# Nanobody recognition of a bacterial ABM domain protein

The target is a bacterial ABM domain-containing protein.

Target sequence: MKTVVVRYQVKPEAASQNEELIRQVFVQLERERPAGLHYQVFRLQDGLGFLHVASSRGDGPQANPLTTLDAFRNFVANIKERCTEPPQTTLVQLIGKYDGLG

Starting nanobody: QVQLQESGGGLVQAGGSLRLSCAASGRTFSDMIMGWFRQAPGKEREFVAAIDASGGSTYDADSVKGRFAISRDNAKNTVYLQMNSLKPEDTAVYYCAAADDAWSLLLDEEKVYWGQGTQVTVSS

The target's site spans strands (K2, V4, V6, Q88, T89, L91), helices (T67, F72, R73, V76, I79, K80) and loops (G60 to N64, P87). Numbering runs sequentially along each chain and follows no antibody scheme. All structures and binding outcomes here are computed, and none has been measured.

The nanobody, our first lead, meets this site mainly through CDR3. Mutations always belong to the binder.

## Trial 1: D31->S, S57->G, Y59->L

With D31->S in CDR1 and S57->G and Y59->L in CDR2, predicted affinity falls sharply. Binder Y59 had rested against target T67, while the other two only grazed the site. The variant has no reliable placement, so the damage cannot be traced.

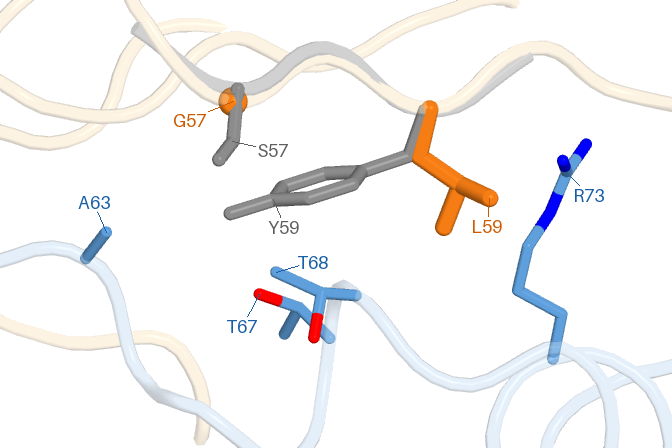
Y59->L and S57->G are overlaid on the earlier pose near target T67 and T68, with old side chains gray, new ones orange and target residues blue. Here and below, any dashes link polar atoms that lie close in one sampled model; the text counts only contacts that most of the models share.

## Trial 2: S104->L, L106->D

The modelled interface deteriorates badly after S104->L and L106->D in CDR3, leaving the binding mode uncertain. Leucine cannot keep serine's hydrogen bond to target T89, and aspartate brings charge near target F72. Either could be costly.

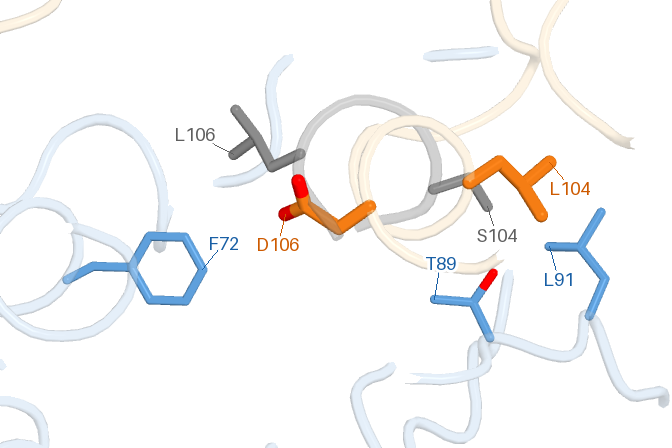
S104->L and L106->D are laid onto the earlier pose beside target F72, T89 and L91.

## Trial 3: D101->M, L106->D

Pairing D101->M with L106->D makes predicted affinity fall steeply. Binder D101 had lain against target V4, and no dependable complex now emerges. The recurrence of L106->D makes it a suspect, though it is never tested alone.

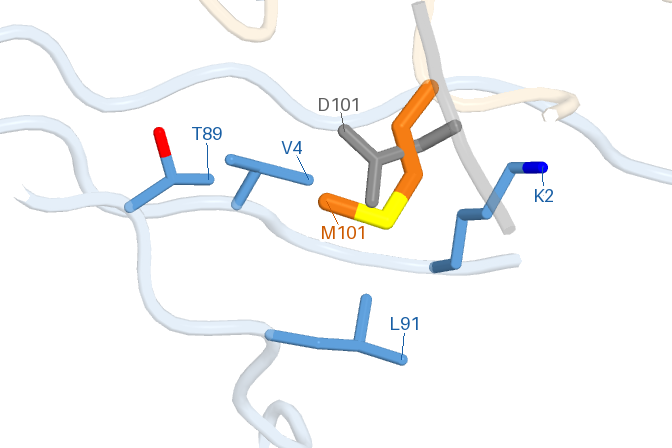
D101->M appears with target K2, V4, T89 and L91.

## Trial 4: D52->Y, Y59->L, D100->G

D52->Y, Y59->L and D100->G leave predicted affinity about level, and the current lead stays. In CDR2, the new tyrosine hydrogen-bonds to target T67, which leucine also touches. Glycine keeps the CDR3 backbone bond to target K2, a link that needs no side chain.

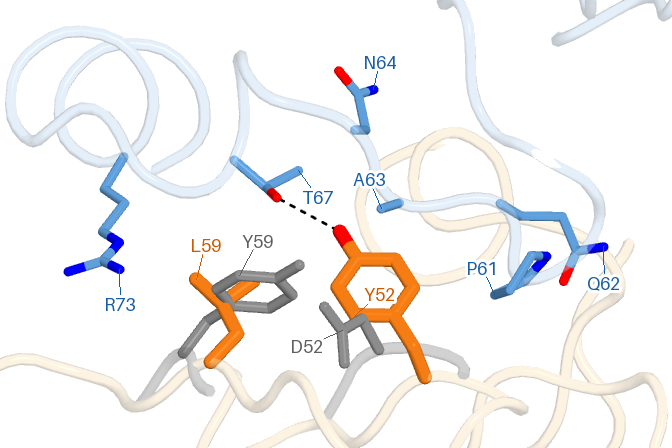
D52->Y and Y59->L are shown with target A63, T67 and R73.

## Trial 5: D31->M, Y59->N

Under D31->M and Y59->N, the modelled interface deteriorates. Methionine finds no lasting partner, and asparagine only skims target P61 and T67. Losing the tyrosine's packing plausibly outweighs a new contact between binder E109 and target K80.

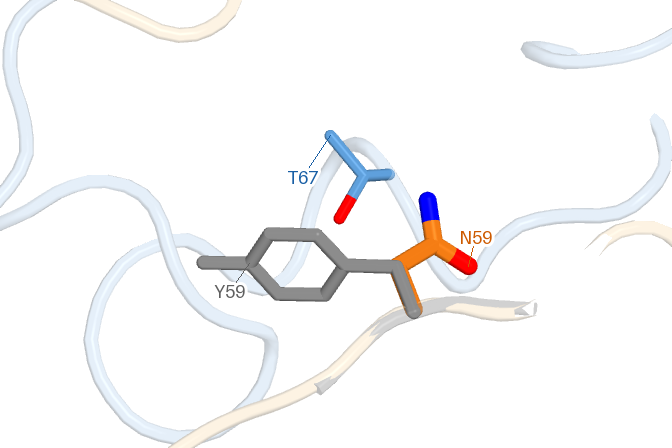
Y59->N is shown beside target T67, with the old binder laid onto the new pose.

## Trial 6: E109->Y, K111->T

A large fall in predicted affinity follows E109->Y and K111->T. These CDR3 positions had supplied a salt bridge to target K80 and a hydrogen bond to the backbone of target T89. Tyrosine lacks the charge and threonine the reach, which may explain why the variant cannot be placed reliably.

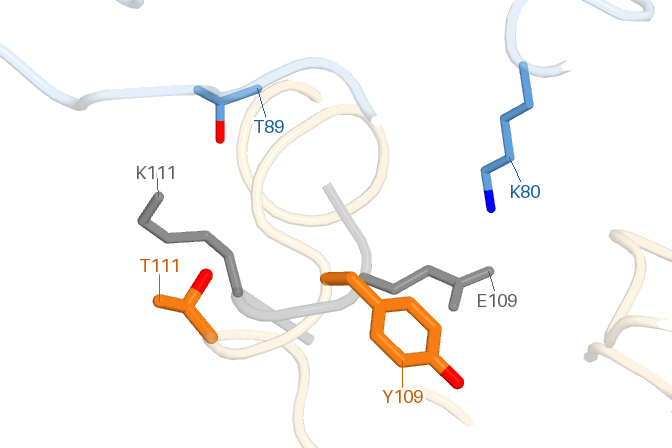
E109->Y and K111->T are superimposed on the earlier pose near target K80 and T89.

## Trial 7: D101->G, A102->T

D101->G and A102->T cause the modelled interface to deteriorate severely, with no convincing arrangement. Glycine removes the side chain that met target V4 and may loosen CDR3. Threonine adds branching where alanine had brushed target N64 and T67.

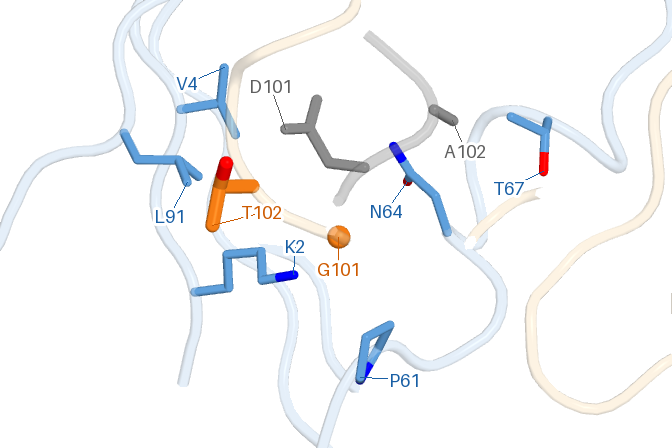
D101->G and A102->T are overlaid on the earlier pose with target V4, N64 and T67.

## Trial 8: D52->S, D101->P, S104->K

Predicted affinity falls heavily with D52->S, D101->P and S104->K, and the binding geometry is unresolved. Binder D52 had little contact to lose. More plausibly, proline distorts CDR3 or lysine is too long to replace serine's bond to target T89.

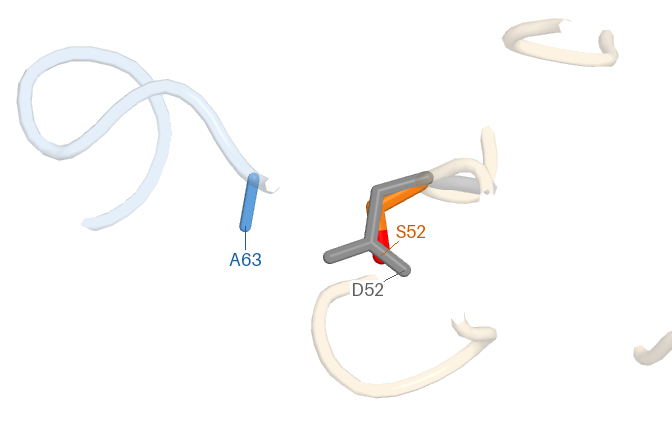
D52->S is laid onto the earlier pose next to target A63.

## Trial 9: A53->M, D100->F

The modelled interface is essentially unchanged by A53->M and D100->F, and neither is kept. Methionine meets target P61 as alanine did, now joined by binder S54. Phenylalanine retains the backbone bond to target K2, again suggesting that this side chain matters little.

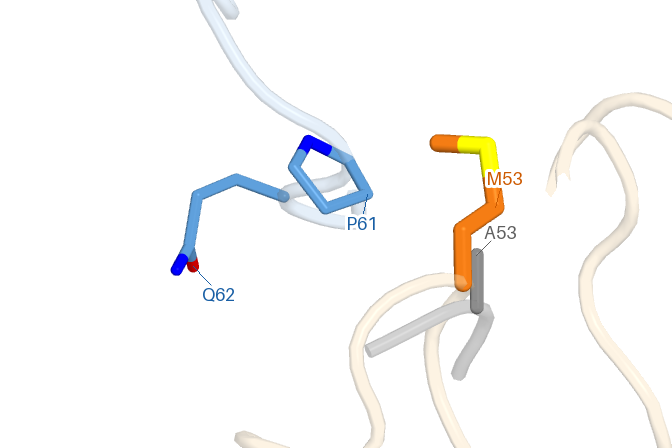
A53->M is drawn with target P61 and Q62.

## Trial 10: D31->E, D108->L

D31->E and D108->L bring a steep fall in predicted affinity, with no trustworthy placement. Binder D108 had lain along target Q88 and T89, hydrogen-bonding to both the backbone and side chain of T89. Leucine's side chain cannot do this, making it a likelier cause than the conservative CDR1 change.

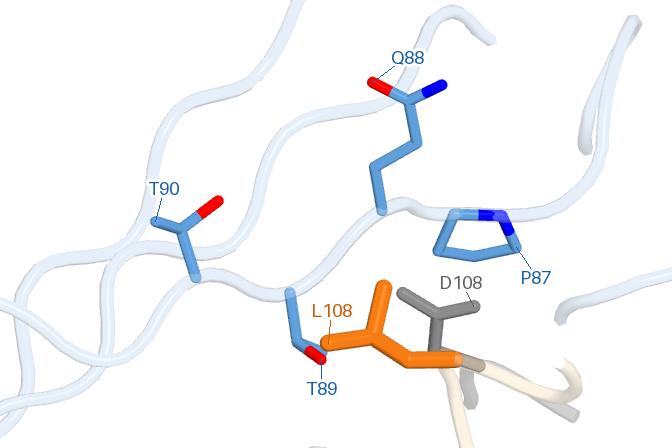
D108->L is overlaid on the earlier pose along target P87 to T90.

## Trial 11: D101->E, A102->F

With D101->E and A102->F, the modelled interface improves, and this variant becomes the current lead. The longer glutamate keeps target V4 and reaches L91. Phenylalanine settles against target T67 and F72, where alanine offered little. Both add packing, so either may contribute.

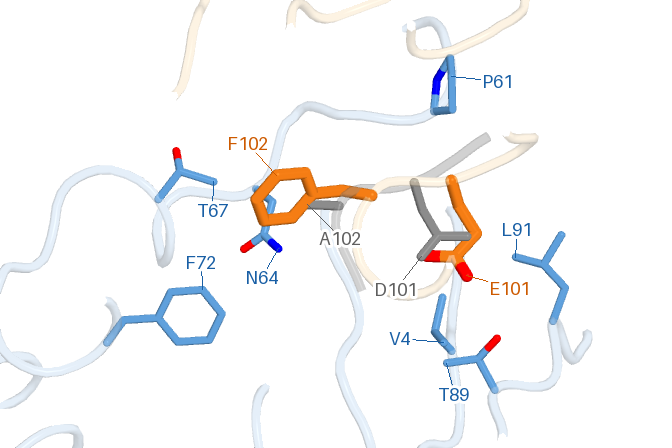
D101->E and A102->F appear with target V4, T67, F72 and L91.

## Trial 12: I33->A, Y59->W

Predicted affinity rises with I33->A and Y59->W, and both are carried forward. Tyrosine had covered target T67 and R73, and the broader tryptophan extends onto hydrophobic F72 and V76, a plausible source of the gain.

The CDR1 alanine gives up isoleucine's contacts with target P61 and Q62, and binder A53 also leaves P61. Elsewhere, binder D31 and S57 gain hydrogen bonds to target K2 and N64, respectively, and binder L107 reaches target V6.

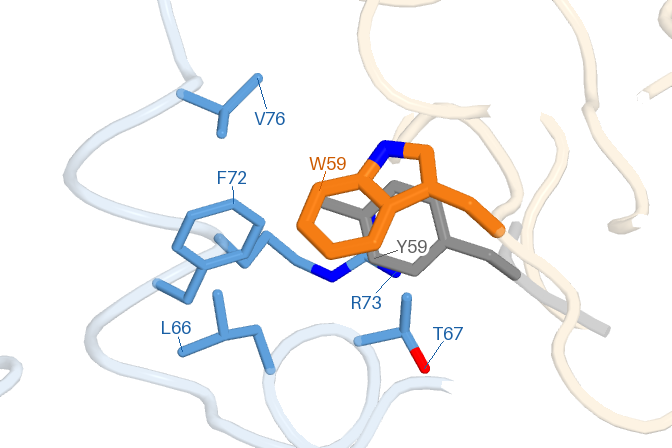
Y59->W is shown against target T67, F72, R73 and V76.

## Trial 13: M32->L, W103->L

After M32->L and W103->L, the modelled interface deteriorates. Binder W103 had nestled among target V4, V6, Y39, A54, L66 and F72. Leucine retains only F72, probably underfilling this hydrophobic patch. CDR1 position 32 has no lasting contact either way, and the hydrogen bonds from binder D31 and S57 disappear.

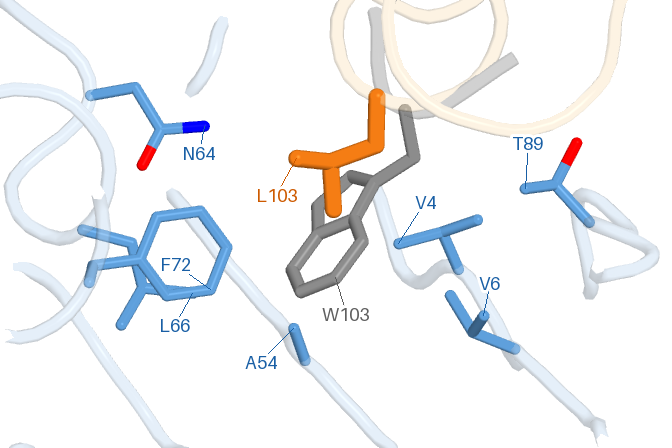
W103->L is drawn among target V4, V6, A54, L66 and F72.

## Trial 14: M32->L, A53->G, W103->L

Together, M32->L, A53->G and W103->L make predicted affinity rise, and all three enter the current lead. Binder L103 still meets only target F72, and binder L32 merely grazes target P61, but the nanobody shifts. Its G53 forms a backbone-to-backbone hydrogen bond with target P61. Binder D52 contacts target Q62 and bonds to the A63 backbone, while binder E101 gains a salt bridge to target K2.

Only A53->G separates this variant from the previous one, so glycine earns the credit in this background. It probably lets CDR2 approach the target loop more closely. Whether either leucine helps is unknown.

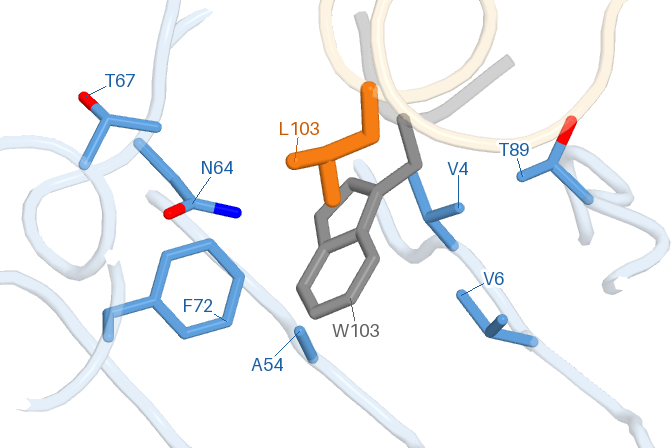
W103->L appears with target V4, V6, T67 and F72.

## Trial 15: S30->G, L107->Y

S30->G and L107->Y make the modelled interface deteriorate greatly. The CDR1 glycine loses a faint touch on target P61. Tyrosine keeps leucine's contacts with target V6, V76, I79 and T89 and adds P87, yet the nanobody moves, and its D52 and G53 lose their bonds to the target loop. The larger ring may lever CDR2 away.

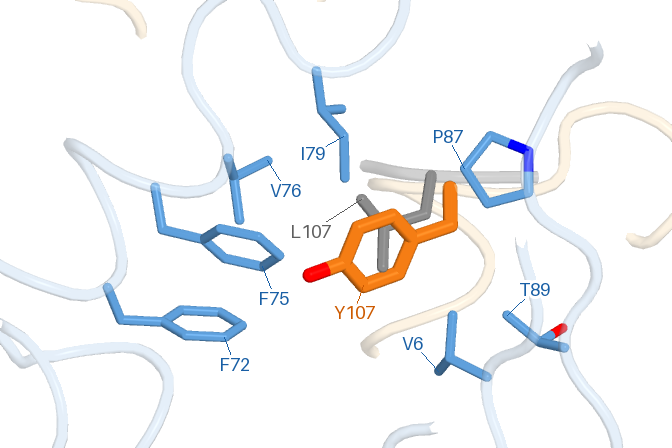
L107->Y is shown among target V6, V76, I79, P87 and T89.

## Trial 16: F102->W, L107->W, D108->H

With F102->W, L107->W and D108->H, predicted affinity falls sharply and no credible complex is found. The tryptophans may crowd surfaces already covered, around target A63 and T67 for position 102 and target V6 and I79 for position 107. Histidine may also disrupt aspartate's bonds to target T89.

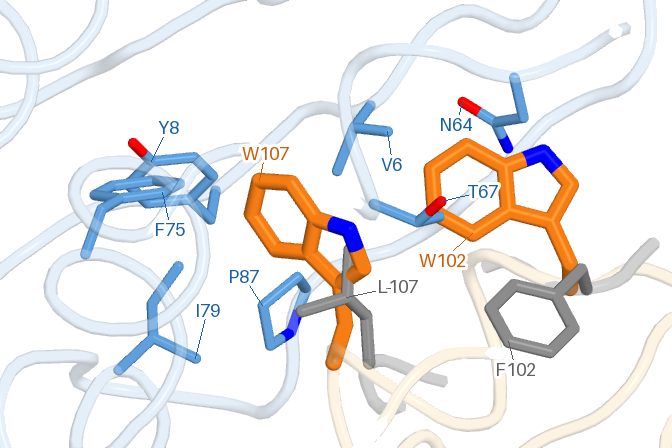
F102->W and L107->W are drawn with target V6, T67, I79 and P87.

## The resulting nanobody

The best design comes from trial 14 and carries M32->L, I33->A, A53->G, Y59->W, D101->E, A102->F and W103->L. Its interface is modelled with confidence, and its predicted affinity is far above that of the start.

Final sequence: QVQLQESGGGLVQAGGSLRLSCAASGRTFSDLAMGWFRQAPGKEREFVAAIDGSGGSTWDADSVKGRFAISRDNAKNTVYLQMNSLKPEDTAVYYCAAADEFLSLLLDEEKVYWGQGTQVTVSS

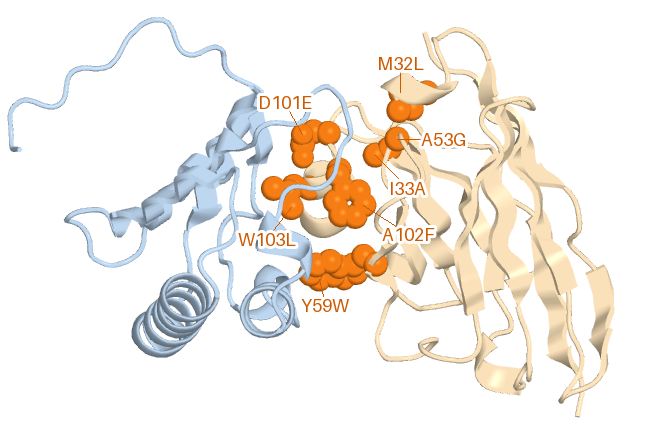
The final complex shows the target in pale blue and the binder in pale orange, with side chains changed from the start as orange spheres.

## What this target wants

The predictions favor hydrophobic coverage flanked by polar anchors. For coverage, they favor binder W59 across target T67, F72, R73 and V76, binder F102 beside target T67, and binder L107 against target V6, V76 and I79. Binder E101 supplies both reach toward target L91 and a charge complementary to K2.

The favored anchors are hydrogen bonds from binder S104, D108 and K111 to target T89, with acidic binder E109 and framework D62 facing target K80 and R73, respectively. Glycine at binder position 53 appears to enable backbone pairing with target P61, while binder position 100 tolerates very different side chains.

The predictions disfavor variants that replace the CDR3 anchors, put aspartate at binder position 106 or put an aromatic ring at 107, although each such mutation came with others. Shrinking binder W103 to leucine is favored only alongside G53. Added bulk appears worthwhile where it covers free surface without displacing hydrogen bonds elsewhere.